Designing a minibinder against a transcobalamin-like domain

The target is a transcobalamin-like C-terminal domain-containing protein from Actinacidiphila, and the sequence used may be only one domain of it.

Target sequence: MFRTRTPRIAFGVAALGLAAVGATAAPAAAEPSAASAAPALVQLSVVDATHTVFKGLVLTNGHTVTTASGGTHVCDGTNGGANPSRVPTPTAALDTAARLTHSSWDGPWYDSFSDYNVTTIAGETAGPGTYWNISVNGVSIPVGGCQFRIRTGDKVAFTITPF

Starting binder, a helical miniprotein of 71 residues: MKKKLKTIFKKFQKKFKKPKEKLKKELEEDPGNPDLLNFIRMFFFRFFQKNGFKIDNPEELDELLKEFLEQ

Backbone model:
């Protein structure tokens, strides 16, 4: 069973110009970053045009992923500066599920977005005029799947969607 | 609805100004890359829908993409 550390961010409130008064023993750290989030337990679904390909609970955190088309890159929410530190992400959830089920996913990496374009899940490539849409709790995410923070209890869906 | 479209497009240009410079470089290195173009189309489509404008046809989406890249 993992140990949860309660992140106590004594720093990182730069907007107030305040260093934490009398904070115990914290070293004079560099500019504080937000603490890395704990892993999230999410419900992941993968839905093609006609079927639910996968549906299940996934415990994940942001982590480094590798695809055949896109190589190895972080997928931990810090992508593009979207989050100040590691958080669980939809594409990390997909990657964790693929590892646990001995399935795969693929997509090229684009530096311009600091993210993967998820093109293929479990051998199913989004066809012409469609794409793998990523939604959280029924709402399409406005950023790439390595940038959006997810939390325990979220419903994460990858769904083939027409433009 | 041309005014609404132009307003949303200007918001998109402002939000994606920095990625646009890298995107142009990536397209120069791999001209007409269909995966990259579809990835950009996805962001246009989602951004416009979030702002209350549904792009109904692929020609309009591609016209916006061309205009974005040319500026």
């Amino acid at each position: 069973m993992f140990r949860t550390r309660t992140p106590r961010i004594a720093f990182g409130v730069a907007a107030l110009g305040l260093a934490a008064v009398g904070a115990t023993a914290a070293p004079a750290a560099a500019e504080p970053s937000a603490a890395s989030a704990a892993p999230a337990l999410v419900q992941l679904s993968v839905v093609d045009a006609t079927h639910t390909v996968f549906k299940g609970l996934v415990l994940t955190n942001g982590h480094t992923v590798t695809t055949a088309s896109g190589g190895t890159h972080v997928c931990d929410g810090t992508n593009g500066g979207a989050n100040p530190s590691r958080v669980p992400t939809p594409t990390a959830a997909l990657d964790t599920a693929a590892r646990l089920t001995h399935s795969s996913w693929d997509g090229p990496w684009y530096d311009s977005f600091s993210d993967y374009n998820v093109t293929t899940i479990a051998g199913e490539t989004a066809g012409p005029g469609t794409y793998w849409n990523i939604s959280v709790n029924g709402v399409s995410i406005p950023v790439g799947g390595c940038q959006f923070r997810i939390r325990t209890g979220d419903k994460v869906a990858f769904t083939i969607t027409p433009f | 609805m041309k005014k609404k479209l132009k307003t949303i497009f200007k918001k998109f240009q402002k939000k994606f100004k920095k990625p646009k410079e890298k995107l142009k470089k990536e397209l120069e290195e791999d001209p007409g890359n269909p995966d990259l173009l579809n990835f950009i189309r996805m962001f246009f489509f989602r951004f416009f829908q979030k702002n209350g404008f549904k792009i109904d046809n692929p020609e309009e989406l591609d016209e916006l993409l061309k205009e974005f890249l040319e500026q």

The site is rich in aromatic side chains. On one side, target Y110 leads into a short helical stretch of D111, S112 and F113, followed by a loop carrying Y116 and N117. On the other lie target Y131, in a strand, and the terminal F163. The starting binder meets this surface with its first two helices. All structures and binding effects described here are inferred by computation, and none has been observed in an experiment.

Design 1. For the M42F variant, the predicted binding affinity declines. In the starting design, binder M42 sits in helix 2 and rests against target Y131. Phenylalanine might stack with that tyrosine, but it is wider and stiffer than methionine, and the model finds no convincing way to dock the variant. The ring may simply be too bulky. The starting design remains the running best.

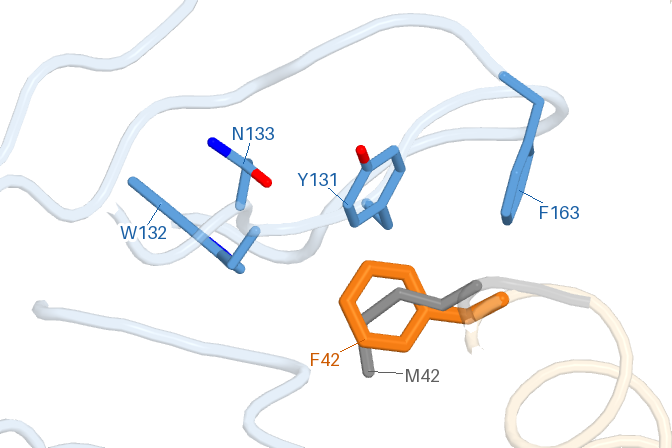
M42F near target Y131 and F163, with the old side chain in gray, the new one in orange and target residues in blue. Each close-up shows one of several predicted models, with close polar atoms joined by dashes; the text goes by what most predictions agree on, which may be fewer bonds.

Design 2. The E26R variant is predicted to bind far more weakly than the running best. Binder E26, in helix 1, hydrogen-bonds to the backbone of target D111 and S112 and to the S112 side chain. It also lies close to the like charge of D111, which arginine would relieve. Yet the variant has no reliable placement. Arginine cannot accept hydrogen bonds as a carboxylate does, and those bonds probably matter more than the repulsion. E26 stays.

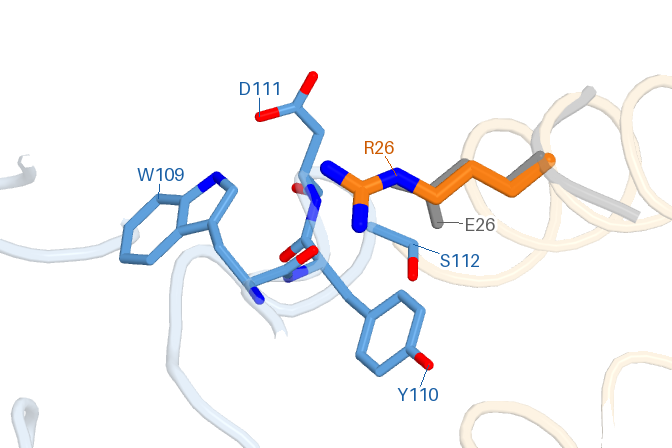
E26R, laid onto the earlier design's pose, beside target Y110, D111 and S112.

Design 3. With M42S, the modelled interface is likely far better than that of the running best. Serine keeps the contact with target Y131 and also touches target F163. Nearby, binder N38 gains a hydrogen bond to the backbone of target T130, while binder E26 stops packing against target D111. A smaller side chain plausibly lets helix 2 settle closer to the strand. M42S is carried forward.

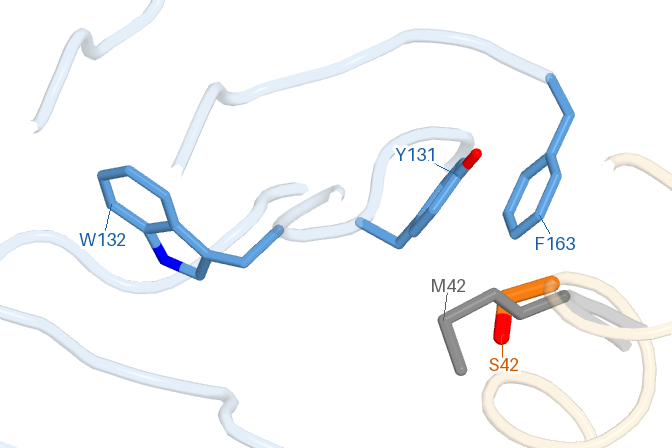
M42S with target Y131, W132 and F163.

Design 4. Introducing E26A and F39L into the binder sharply decreases its predicted affinity. Alanine removes the hydrogen-bonding group at 26. Leucine replaces a helix 2 ring that lies against target Y110, F113, Y116 and N117, and would probably fill that space less completely. The variant cannot be placed with confidence, and either edit could be responsible. Neither is kept.

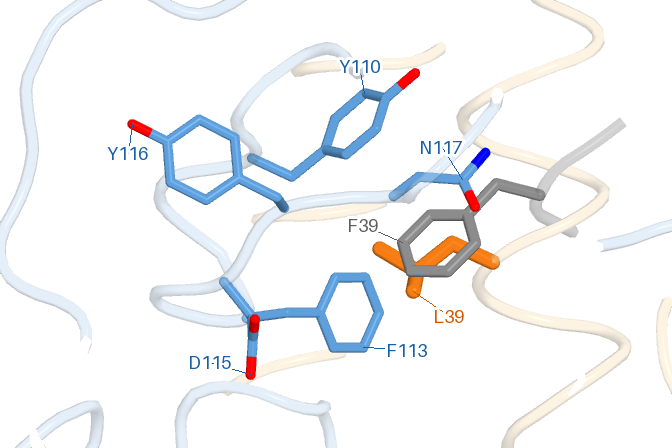
F39L among target Y110, F113, Y116 and N117.

Design 5. For the variant with K22L and L23K, the computed affinity falls steeply. Binder K22, in helix 1, lies against target D111 and S112, while its neighbor L23 only grazes target S112 and F113. The swap takes a positive charge away from an aspartate and puts one near an aromatic ring. No dependable pose emerges, and the two effects cannot be separated. The pair is dropped.

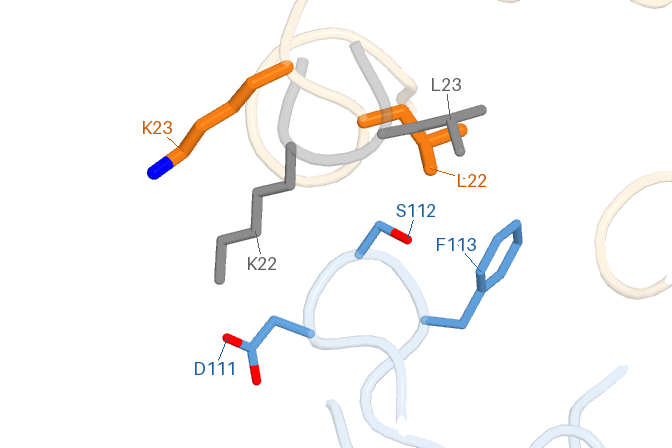
K22L and L23K, laid onto the earlier design's pose, near target D111, S112 and F113.

Design 6. Binding of the L61G variant is expected to be much weaker than that of the running best. Binder L61 reaches from helix 3 to target F163, whereas glycine makes no lasting contact. Binder F43 picks up target G144, but the bond from binder N38 to target T130 goes, as does the packing of binder S42 on target F163 and binder F45 on target Y131. Glycine also tends to destabilize helices, so the edit may loosen this whole side of the interface. L61 stays.

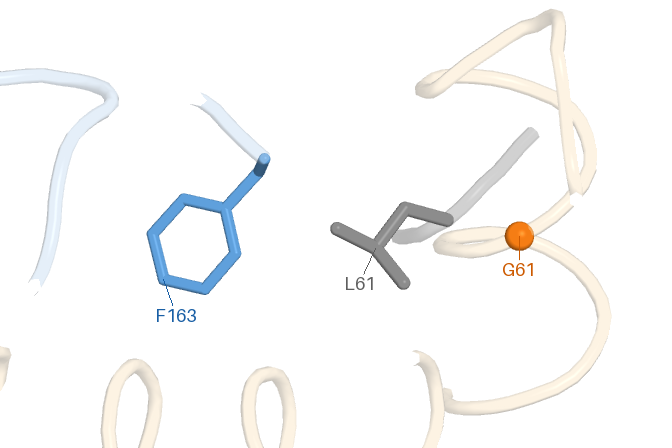
L61G beside target F163.

Design 7. The modelled interface with N33D is likely better than that of the running best. Binder N33, in the loop before helix 2, hardly reaches target Y110. Aspartate both packs against that tyrosine and hydrogen-bonds to it, and binder D35 gains a contact with target T119. A carboxylate is a stronger acceptor for a tyrosine hydroxyl than an amide is, which may explain the gain. N33D joins M42S in the running best.

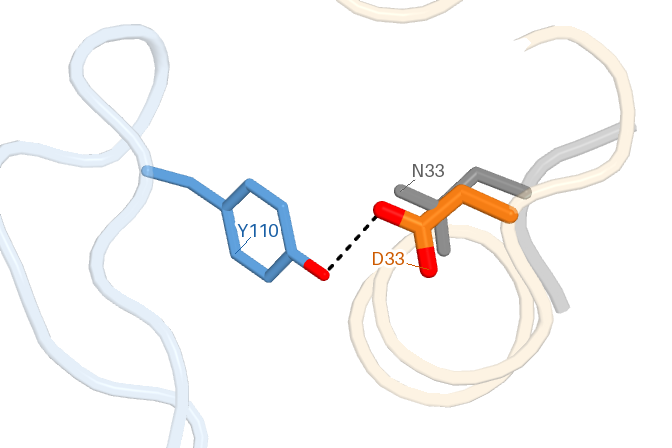
N33D beside target Y110.

Design 8. Introducing D35N leaves the predicted affinity about unchanged. Binder D35, early in helix 2, touches target P108 and T119 and uses its backbone to hydrogen-bond with target N117. Asparagine keeps the P108 contact and the bond. It loses T119, and binder K22 slips off target D111, at no evident cost. The charge at 35 seems dispensable, but the running best keeps its aspartate.

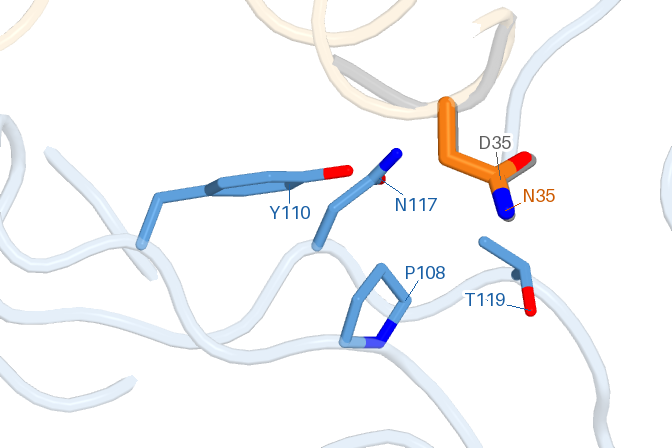
D35N with target P108, N117 and T119.

Design 9. For the variant with K22M and R41E, the predicted affinity declines. Methionine still lies against target D111 and S112, and glutamate, in helix 2, still lies against target F163. Binder L23 gains packing on target S112 and F113, and binder N38 trades its contact with target F163 for a hydrogen bond to target N117. These contacts do not explain the loss. Both edits make the binder more negative, near an aspartate and the target's chain end, which may be unfavorable. Neither is adopted.

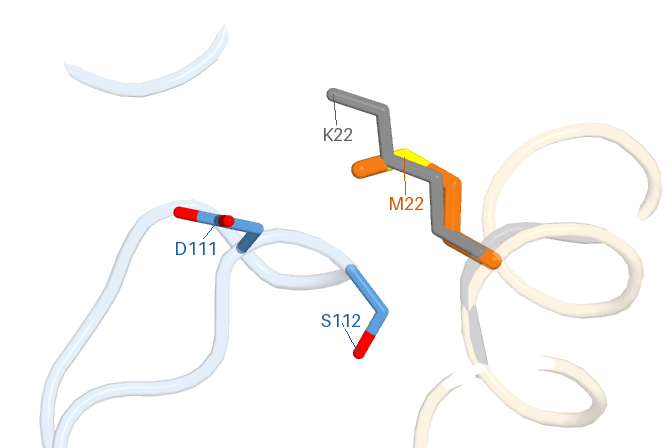
K22M with target D111 and S112.

Design 10. The variant carrying L36V and K50D is predicted to bind far more weakly than the running best. Binder L36 packs against target Y110 and hydrogen-bonds to it through the backbone. Binder K50, further along helix 2, just brushes target P142. Valine has less reach than leucine, and both new residues suit a helix less well than the old ones. The docking becomes uncertain, with no way to assign the blame. Both edits are discarded.

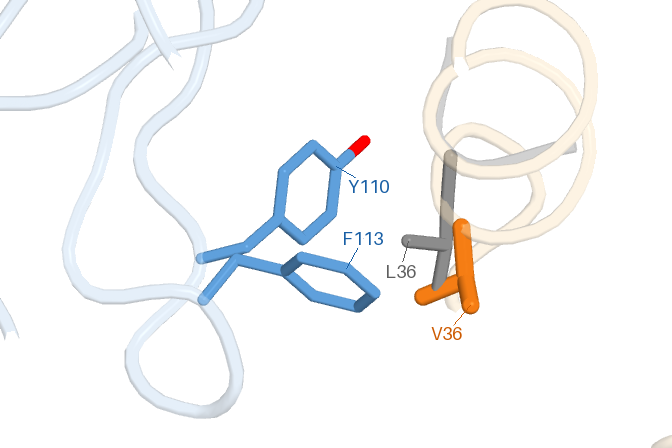
L36V near target Y110 and F113.

Design 11. With E26Y, the modelled interface is likely far worse than that of the running best. Tyrosine still touches target Y110, but every hydrogen bond from this position to target D111 and S112 disappears. Binder L23 gains some packing on target F113, which does not compensate. As with arginine, the likely problem is the missing carboxylate, and E26 is retained.

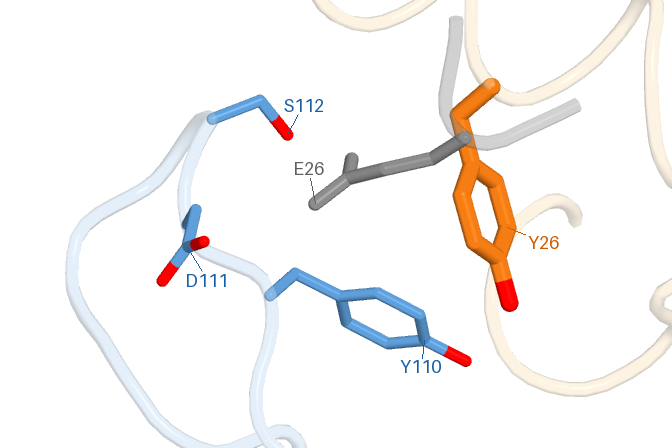
E26Y with target Y110, D111 and S112.

Design 12. Introducing L23V and F43Y increases the predicted affinity. Valine packs against target F113, which leucine only skimmed. In helix 2, binder F43 contacts target F113 and V143; tyrosine keeps F113, gives up the V143 packing and hydrogen-bonds to the backbone of target G144. Binder K22 loses its contact with target D111. The closer packing and the added hydroxyl are both plausible gains, and neither is tested alone. Both enter the running best.

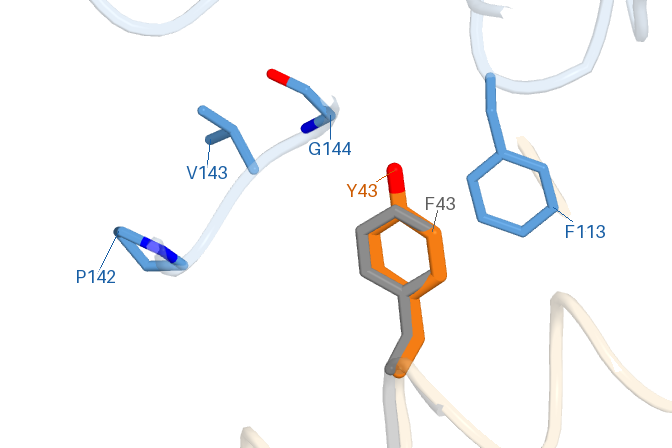
F43Y with target F113, V143 and G144.

Design 13. For the K50Y variant, the computed affinity drops sharply. Tyrosine packs on target V139 and P142, where lysine scarcely touches P142. Elsewhere, however, binder D33 loses its packing on target Y110 and binder N38 its bond to target T130. Accommodating a ring at the edge may shift the binder away from more valuable contacts. K50 stays.

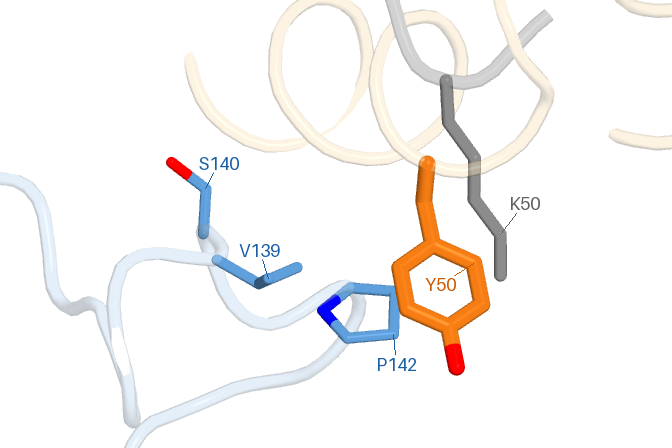
K50Y near target V139, S140 and P142.

Design 14. D35N returns, now alongside V23 and Y43, and its predicted binding is on par with that of the running best. Either residue at 35 packs on target P108 and makes the backbone hydrogen bond to target N117. This agrees with design 8, and the edit is again left out.

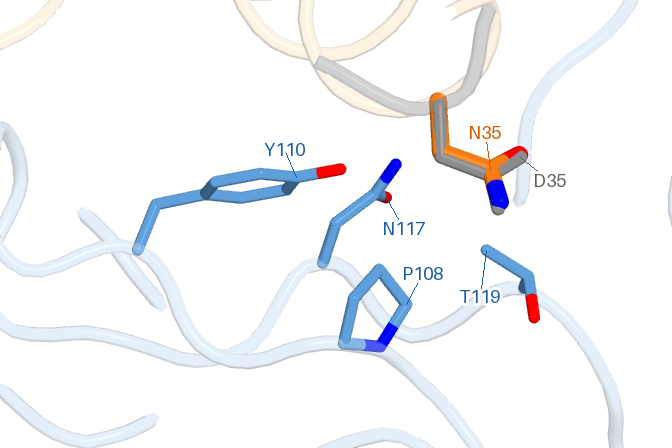
D35N near target P108, Y110 and N117.

Design 15. The modelled interface with S42L is likely far worse than that of the running best. Leucine touches target Y131 but loses F163. The bond from binder N38 to target T130 and the packing of binder F45 on target Y131 also go. Binder R46 shifts from target S140 to P142, and binder F39 gains target D115. Methionine, phenylalanine and leucine all fare worse than serine here, which suggests that bulk props the helix away from the strand. S42 is kept.

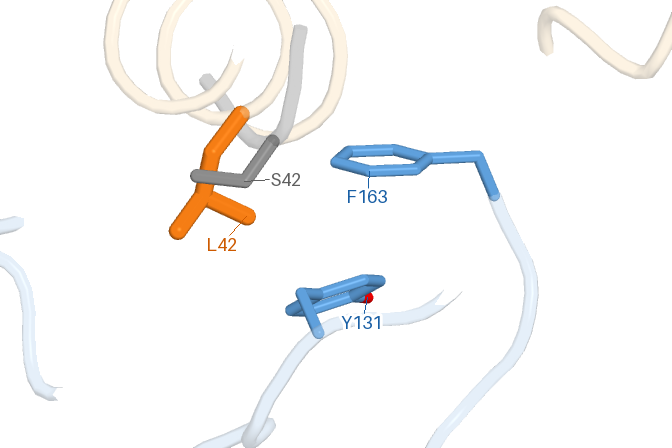
S42L with target Y131 and F163.

Design 16. Introducing D35F decreases the predicted affinity. Phenylalanine preserves the packing on target P108 and the backbone bond to target N117, and it adds target T119, so the contacts offer no explanation. Since aspartate and asparagine perform alike, the position may prefer a small polar side chain. The edit is set aside.

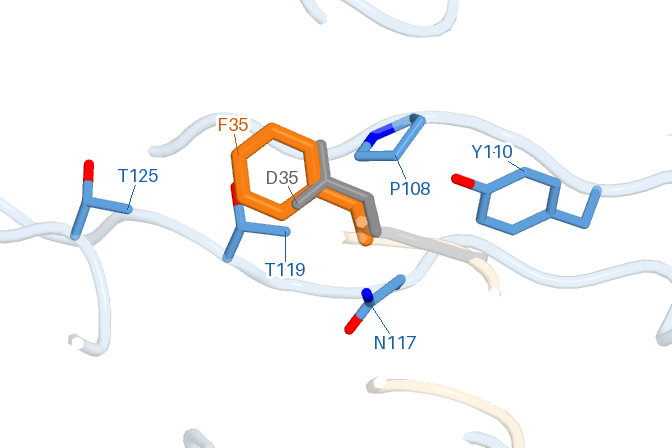
D35F with target P108, N117 and T119.

Design 17. For the variant with E26D and L36F, the predicted affinity declines greatly. Aspartate keeps the charge but is one carbon shorter, so it may not reach target D111 and S112. Phenylalanine adds bulk where binder L36 already meets target Y110. The model gives no trustworthy pose, and either explanation remains possible. Neither edit is carried forward.

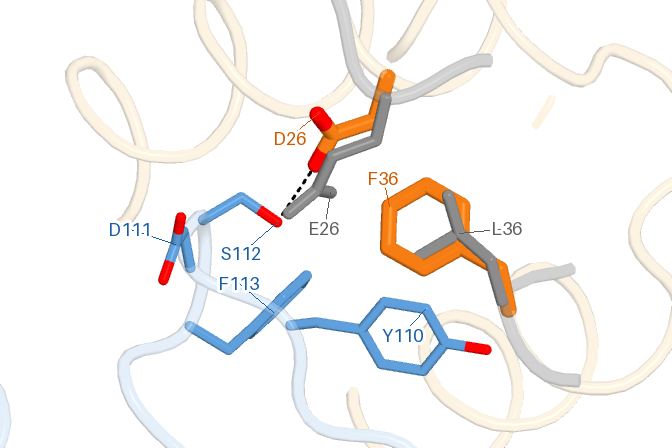
E26D and L36F near target Y110, D111, S112 and F113.

Design 18. The P19T variant is expected to bind about as well as the running best. Binder P19, in helix 1, rests on target F113. Threonine does too and adds target S112, but binder F16 loses its contact with target F113. The gain and loss may cancel, and P19 remains.

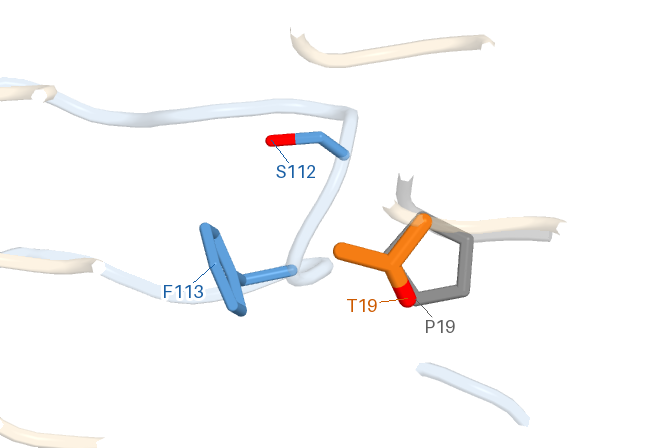
P19T with target S112 and F113.

Design 19. With K22E, the modelled interface is likely far worse than that of the running best. Glutamate keeps the packing on target S112 and even adds a hydrogen bond to it, so the contacts alone do not account for the result. The new negative charge lies near target D111 and binder E26, and repulsion may outweigh the bond. K22 stays.

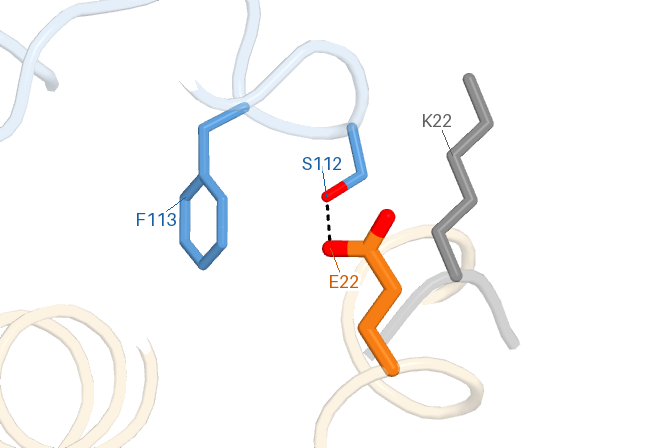
K22E near target S112 and F113, with the old binder laid onto the new pose.

The best design overall is design 12, which carries L23V, N33D, M42S and F43Y. It is predicted to bind far better than the starting binder, and its interface is modelled with confidence.

Final sequence: MKKKLKTIFKKFQKKFKKPKEKVKKELEEDPGDPDLLNFIRSYFFRFFQKNGFKIDNPEELDELLKEFLEQ

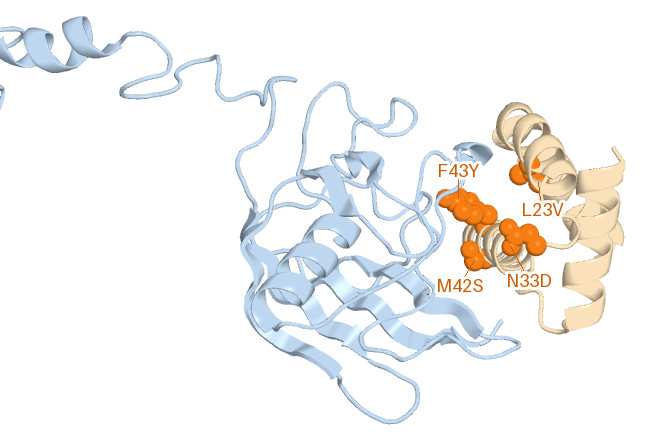
The final complex, with the target in pale blue, the binder in pale orange and side chains that differ from the start as orange spheres.

The predictions favor a binder that covers the target's aromatic rings and anchors that packing with well-placed hydrogen bonds. Around target Y110 to S112, they favor glutamate at binder position 26, aspartate at 33 and leucine at 36. Target F113 is covered by binder F16, P19, V23, F39, I40 and Y43, with Y43 also bonding to the backbone of target G144. The evidence for V23, L36, F39 and Y43 comes only from paired edits. At target Y131 and F163, the predictions favor a small residue, serine, at binder 42 and a hydrophobic side chain at 61, with binder N38 bonded to target T130. Binder R46 bonds to the backbone of target I141 and V143, but is never varied.

Binder position 35 tolerates aspartate or asparagine, and 19 tolerates proline or threonine. The predictions argue against replacing E26, and against bulk at 42, glycine at 61, a negative charge at 22 and aromatic rings at 35 or 50, even where the new side chain makes an extra contact.